# Substitutions in a nanobody modelled against a DUF302 protein

The target is a DUF302 domain-containing protein from Alphaproteobacteria.

Target sequence: MTKAALQTVAFSESGTAATSFQRALSSTLPVEEIVTRLKDRILAADLWVLHEINPQMLLHRGGYDIGPARQILFFHPRLMSRLLAADSAALLEVPLKFAVIGFREGRTELRWLDPGKAFARYRSPALAALGDELADVCESIVAGLDP

Starting nanobody, numbered sequentially along the chain: QVQLVESGGGLVQPGGSLRLSCAASGSKFRILVMGWYRQAPGKQRELVAHILLLGTTEYADSVKGRFTISRDNAKNTVYLQMNSLKPEDTAVYYCNEFSGPFTEEALRGGTGYASWGQGTQVTVSS

Modelled complex:
């Protein structure tokens, strides 16, 4: 029995410019190395790695061939308790997530939603302060990824 | 380049207390892991305590219950409150910022990429 050929999907080639609601970094390190360093640094920031999602593997199971990609979900119970006390509607915004994509020219791109921007939309001063704090934590996590 | 400046060492009697401070400069980002290590003459440097960015701590068994590590993230400063001091606590105490790998073995041994202070002497003697 012949299996159907995988459909190749190329990642759109765009600059690494951050958007108004995302932060972005570029690296020459491969996706697997960036993911390893991210998980280590999330743990060093005293956060939990909750899930790792592999879109390349999932899409392959669905009949598609893509380059390497990973999503790393992270948070912490102490932060969750603060978020829920501030505004339970913001549960939608967590866990936080890093997205990592490897392009064929050897460039790895890391993106995340800016928690300061995301949480400010909820009109809670406590949540906005938490969002600003978490934005700083994310910047600190990524600052040492590619020295 | 991160620079670390320790202070607070000195001579103290058994049962006394000291508070060490270590200020880090030269980084525009918060330091993820900061720690205190000590080295007595003729011995290997050993972990005393470390503290993660959001406050989780770990202590060497020999100092649990007597020493407390804390940090002020706005100042990139780590503190070590040392109570009930004993002669065996006599050592040069070093502050570090630890950049990885973040394994238990590397943190315990103080290996990997790390910036170290010059050390501050703590002497516990009657």
């Amino acid at each position: 029995m012949t299996k159907a050929a995988l459909q190749t999907v190329a990642f759109s080639e765009s600059g690494t410019a951050a958007t108004s609601f995302q932060r972005a970094l570029s690296s020459t390190l491969p996706v697997e190395e960036i993911v390893t360093r991210l998980k280590d640094r999330i743990l060093a920031a005293d956060l939990w790695v909750l899930h790792e999602i592999n879109p390349q593997m999932l899409l392959h199971r669905g009949g598609y061939d893509i380059g390497p990609a990973r999503q790393i979900l992270f948070f912490h119970p102490r932060l969750m308790s603060r978020l829920l006390a501030a505004d339970s509607a913001a549960l939608l915004e967590v866990p936080l997530k890093f997205a990592v994509i490897g392009f064929r020219e050897g460039r790895t791109e890391l993106r995340w939603l800016d928690p300061g921007k995301a949480f400010a939309r909820y009109r809670s001063p406590a949540l906005a302060a938490l969002g600003d704090e978490l934005a700083d934590v994310c910047e600190s996590i990524v600052a040492g990824l590619d020295p | 380049q991160v620079q670390l400046v320790e202070s607070g060492g000195g001579l103290v009697q058994p049962g006394g207390s000291l508070r060490l401070s270590c200020a880090a400069s030269g980084s525009k980002f918060r330091i993820l892991v900061m720690g205190w290590y000590r080295q007595a003459p003729g011995k290997q440097r050993e972990l005393v305590a470390h503290i993660l960015l959001l406050g989780t701590t770990e202590y060497a068994d020999s100092v649990k219950g007597r020493f407390t590590i804390s940090r002020d993230n706005a100042k990139n400063t780590v503190y070590l409150q040392m109570n009930s001091l004993k002669p065996e606590d006599t050592a040069v105490y070093y502050c570090n910022e630890f950049s990885g790998p973040f394994t238990e073995e590397a943190l315990r041994g103080g290996t990997g990429y790390a910036s170290w202070g010059q050390g501050t002497q703590v002497t516990v003697s009657s």

All structures and effects reported here come from computed predictions of the interface, not from measurements.

1. The first variant places E104Y in CDR3 of the starting nanobody, where E104 has no stable contact with the target. Predicted affinity is essentially unchanged. The tyrosine also finds no steady partner, so the starting design remains the template, meaning the best design so far.

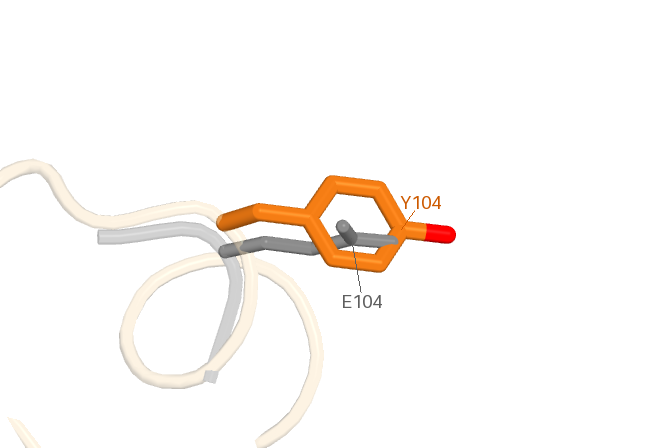
E104Y, with no target residue near enough to draw; close-ups show the old side chain gray, the new one orange and target residues blue. In every panel, a dashed line is a polar contact in that particular model; only those that persist from model to model count as bonds in the text.

2. L54F alters a CDR2 leucine lying against target D46 and L47, while F102A removes a CDR3 ring resting on target D40 and A44. Together they leave predicted affinity about level and are not kept. F54 meets D46, R78 and V137 and forms a backbone hydrogen bond with D46, whereas A102 only grazes its neighbors. A gain and a loss may cancel, or both substitutions may be neutral.

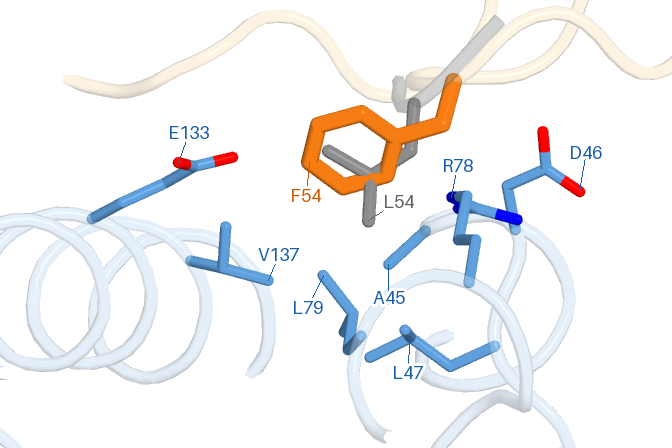
L54F among target residues including D46, L47, R78 and V137.

3. T56N replaces a CDR2 threonine that hydrogen-bonds to target D46 through backbone and side chain. Predicted affinity decreases sharply, and the nanobody can no longer be placed reliably. Asparagine is also polar, but its longer side chain probably cannot reproduce the hydroxyl's geometry.

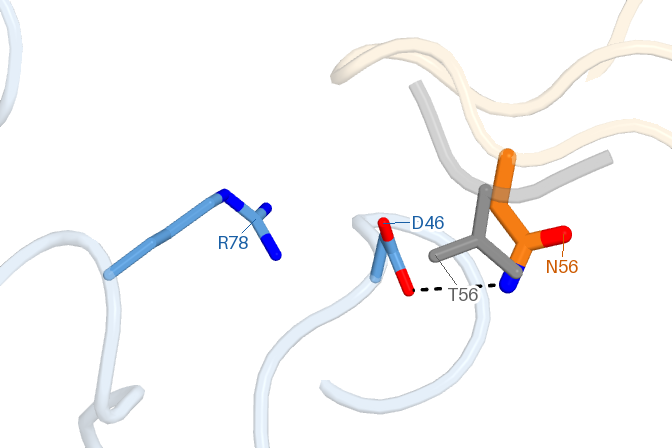
T56N with target D46 and R78.

4. F29N changes a CDR1 residue touching target E139, S140 and A143, and T103I changes a CDR3 residue with no lasting contact. Predicted affinity increases, and this variant becomes the template. N29 retains only S140, while I103 contacts A44 and makes a backbone hydrogen bond to D40. Binder G100 and P101 now reach target R41 and R37, and binder L54 gains L79, although F102 leaves A44. CDR3 appears to settle along the target helix, but neither substitution can be credited alone.

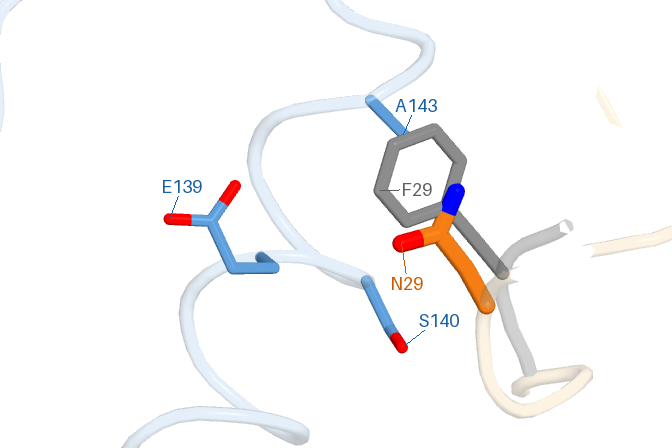
F29N beside target E139, S140 and A143.

5. L54R is paired with Y113I in CDR3. In the template, L54 contacts target D46, L47 and L79 and has a backbone hydrogen bond to R78, while Y113 has no steady partner. The pair causes a large decrease in predicted affinity, with no dependable binding pose. Arginine is the likelier cause, since it brings charge to a partly hydrophobic site beside R78.

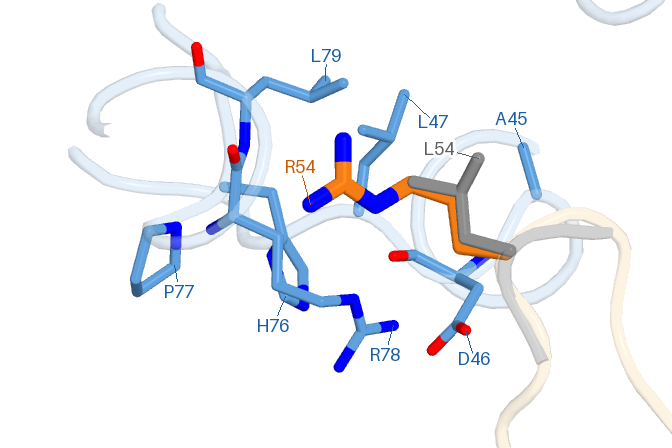
L54R near target D46, L47, R78 and L79, with the variant overlaid on the template's pose.

6. P101Y substitutes the CDR3 proline that sits against target R37. Predicted affinity decreases steeply. The placement of the nanobody becomes uncertain, perhaps because the loop needs proline's restricted backbone or has no room for a large ring.

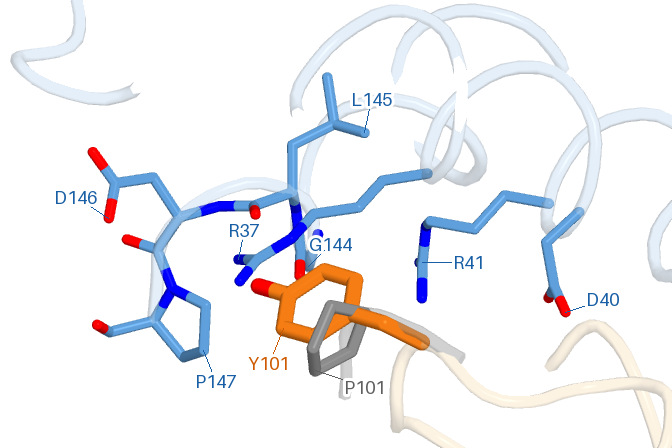
P101Y near target R37, D40, R41 and P147, with the variant overlaid on the template's pose.

7. L32F enlarges a CDR1 leucine lodged among target R41, A44, A45 and S140. The result is a large decrease in predicted affinity. F32 keeps these neighbors and adds I141, and binder S99 gains a backbone hydrogen bond to R41. However, binder V33 and L52 lose A44, and L54 loses L47, suggesting that the ring props the surrounding interface open.

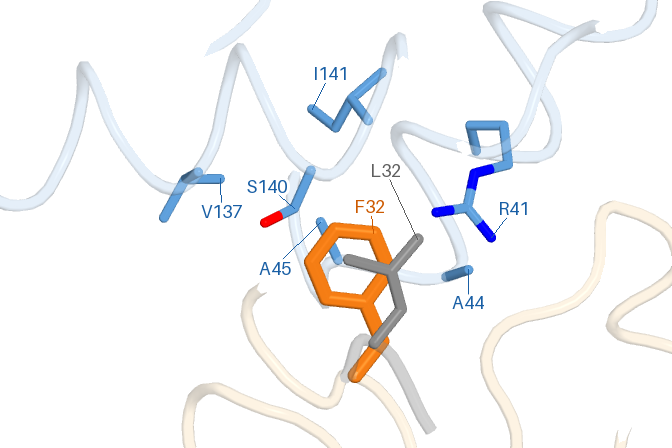
L32F among target R41, A44, A45, S140 and I141.

8. Y113L exchanges a CDR3 tyrosine that does not consistently touch the target. Predicted affinity holds steady, and the template stays. Leucine is similarly unengaged, and binder R30 loses some contact with target D136 at no evident cost. This tolerance supports L54R as the main problem in variant 5.

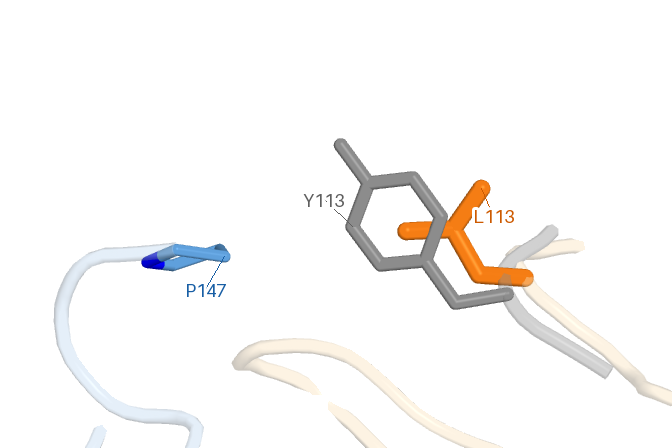
Y113L with target P147.

9. L32V shortens the binder leucine between target R41, A44, A45 and S140. Predicted affinity decreases strongly, and no reliable complex emerges. Valine probably underfills a space that phenylalanine overfills, so hydrophobicity alone seems insufficient here.

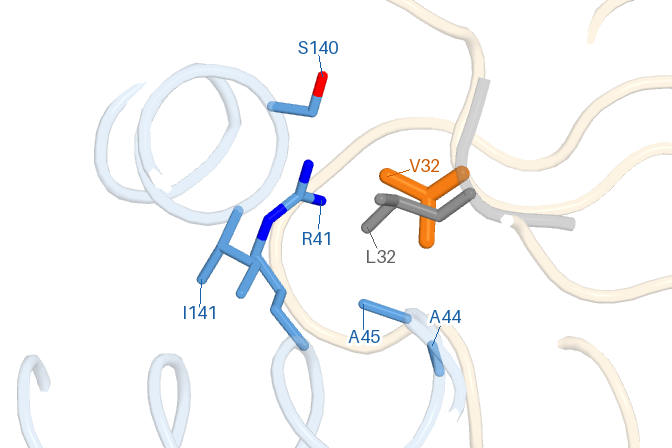
L32V among target R41, A44, A45 and S140.

10. I103L moves a branch in the CDR3 side chain that contacts target A44 and whose backbone bonds to D40. This decreases predicted affinity. L103 keeps A44 but loses the hydrogen bond, while binder L52 parts from A44 and L54 from L47 and L79. Branching next to the backbone may help isoleucine hold the loop in position.

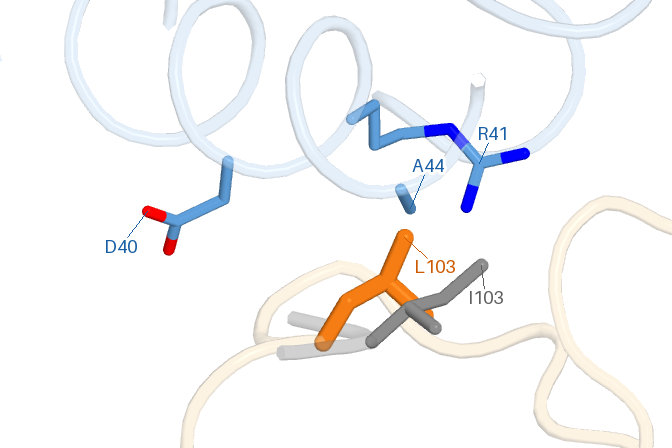
I103L beside target D40, R41 and A44.

11. L32F, at the site lined by target R41, A44, A45 and S140, is combined with G100S, at a CDR3 glycine whose backbone hydrogen-bonds to R41. Predicted affinity decreases greatly, and the pose is unresolved. L32F is already damaging alone, so the effect of serine cannot be separated.

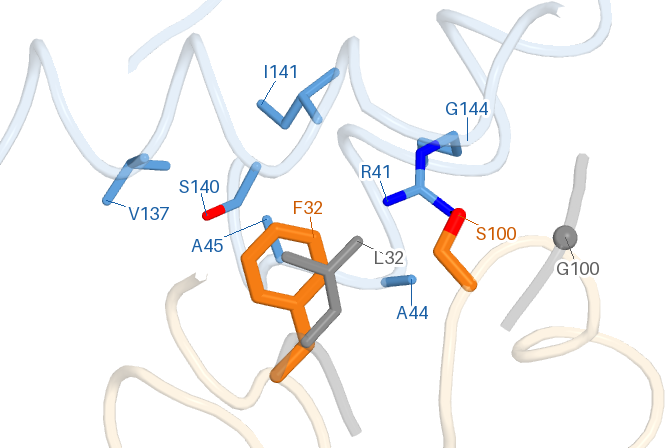
L32F and G100S with target residues including R41, A44, S140 and G144.

12. G100I alone adds a branched side chain where the binder's backbone bonds to target R41. A large decrease in predicted affinity follows. I100 only brushes R41, the hydrogen bond disappears, and contacts of binder R30, L52 and L54 are also lost. Glycine probably allows a close approach that a side chain obstructs.

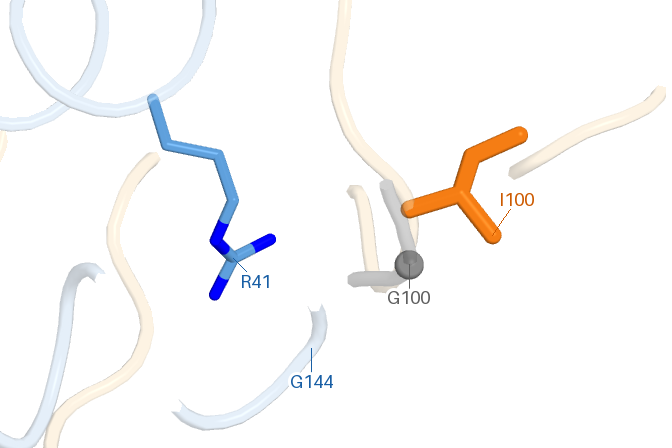
G100I near target R41 and G144.

13. L32K and L54V replace the binder leucines that face target R41, A44, A45 and S140 and target D46, L47, R78 and L79, respectively. Predicted affinity decreases severely, leaving no trustworthy pose. Lysine would put a positive charge in a snug site beside R41, and valine would have less reach than L54. Either could be responsible.

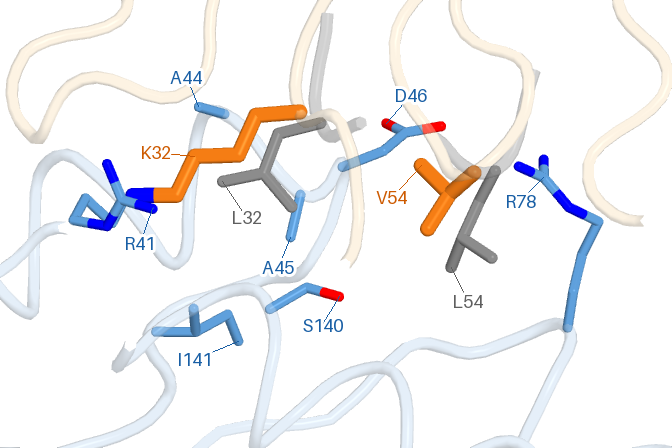
L54V and L32K near target R41, A44, D46 and R78, with the variant overlaid on the template's pose.

14. L54P changes only the CDR2 leucine that touches target D46, L47 and L79 and bonds to R78. The decrease in predicted affinity is large, and the complex is poorly defined. Proline has a short side chain and no backbone NH, so it likely disrupts both the packing and the turn that grips D46.

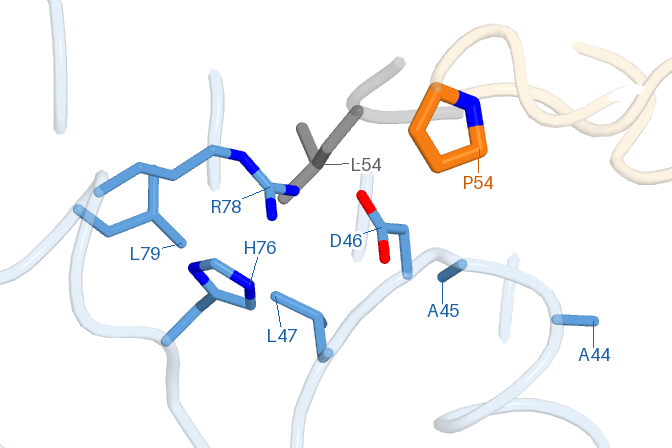
L54P with target residues including D46, L47, R78 and L79.

15. R30Y replaces a CDR1 arginine that forms a salt bridge with target D136 and a backbone hydrogen bond to S140. Predicted affinity increases, making this variant the template. Y30 preserves the S140 bond and lies across D136 and V137, although binder L52 loses A44. Covering this helix surface with a ring appears to be worth more than an exposed charge pair.

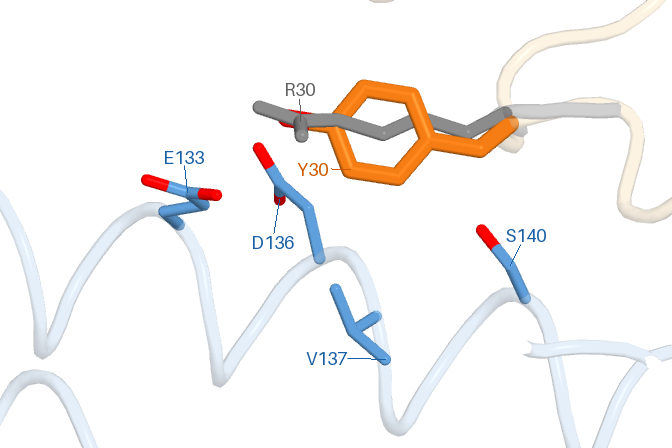
R30Y beside target E133, D136, V137 and S140.

16. Y30D is tested with T56S. Binder Y30 covers target D136 and V137 and bonds to S140, while T56 hydrogen-bonds to D46. Predicted affinity decreases substantially. S56 keeps the bonding to D46, but D30 retains only its backbone bond, and binder L54 shifts toward V137, losing H76, L79 and its bond to D46. A carboxylate near the acidic D136 is a plausible cause, though the missing threonine methyl may contribute.

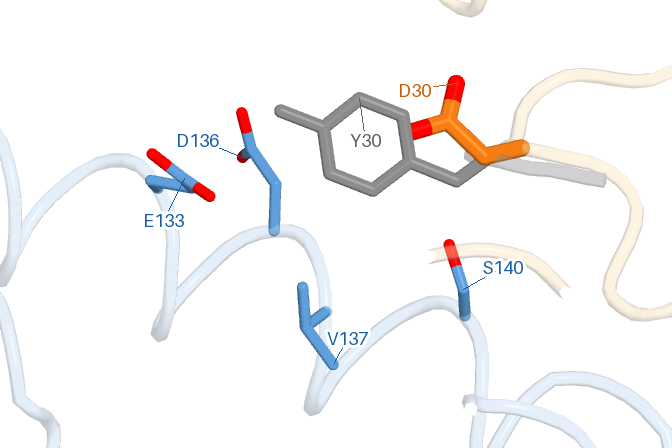
Y30D beside target E133, D136, V137 and S140.

17. E104Y is now made in the current template, where binder E104 touches target D40, L43 and A44 and has a backbone hydrogen bond to D40. Predicted affinity increases, and the substitution is carried forward. Y104 has the same partners, so the gain probably comes from removing a negative charge beside D40 and offering a ring to L43 and A44. In variant 1 this position was not engaged, which likely explains the different outcome.

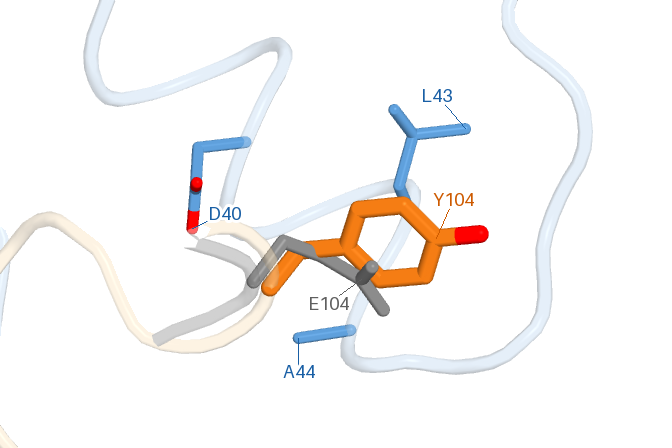
E104Y against target D40, L43 and A44.

18. P101L and F102W enlarge adjacent CDR3 residues, the proline against target R37 and the phenylalanine against T36, R37 and D40. Predicted affinity decreases by a wide margin. Both keep their partners and L101 adds P147, so the contacts do not explain the result. Losing the proline is a possible cause, consistent with variant 6, but tryptophan is not tested alone.

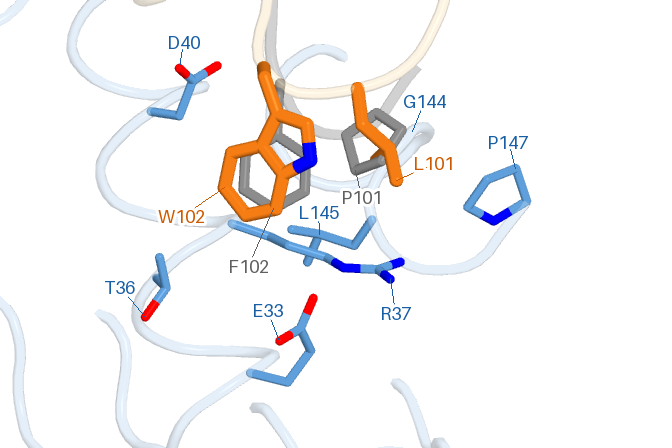
P101L and F102W with target residues including T36, R37, D40 and P147.

The best design overall is variant 17, which carries F29N, R30Y, T103I and E104Y. Its interface is modelled with confidence, and its predicted affinity is far higher than that of the starting nanobody.

Final sequence: QVQLVESGGGLVQPGGSLRLSCAASGSKNYILVMGWYRQAPGKQRELVAHILLLGTTEYADSVKGRFTISRDNAKNTVYLQMNSLKPEDTAVYYCNEFSGPFIYEALRGGTGYASWGQGTQVTVSS

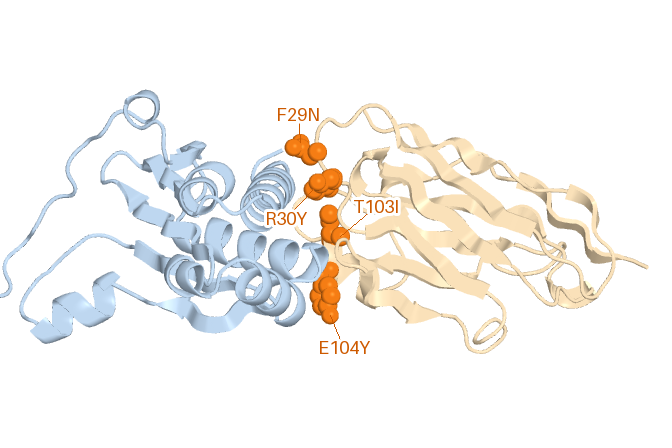
The final complex, with the target pale blue, the binder pale orange and side chains that differ from the start as orange spheres.

The predictions favor a binder that covers the target helices at T36–A45 and D136–S140 and grips D46 in the adjoining loop. In CDR1, they favor leucine at binder position 32, between target R41, A44, A45 and S140, and tyrosine at 30, over D136 and V137. In CDR2, they favor a sizeable hydrophobic residue at 54 and threonine at 56 for hydrogen bonding to D46. Leucine serves at 54, and phenylalanine is tolerated in one paired variant.

In CDR3, the preferred pattern is glycine at 100 for backbone bonding to target R41, proline at 101 against R37, isoleucine at 103 against A44, and tyrosine at 104 once the loop lies along D40 and L43. Position 113 appears to matter little.

The predictions argue against resizing L32, adding bulk at 100 or 101, and placing proline at 54 or asparagine at 56. Negative charge facing target D40 also looks unfavorable. On the weaker evidence of paired substitutions, so do negative charge facing D136 and positive charge at binder positions 32 and 54.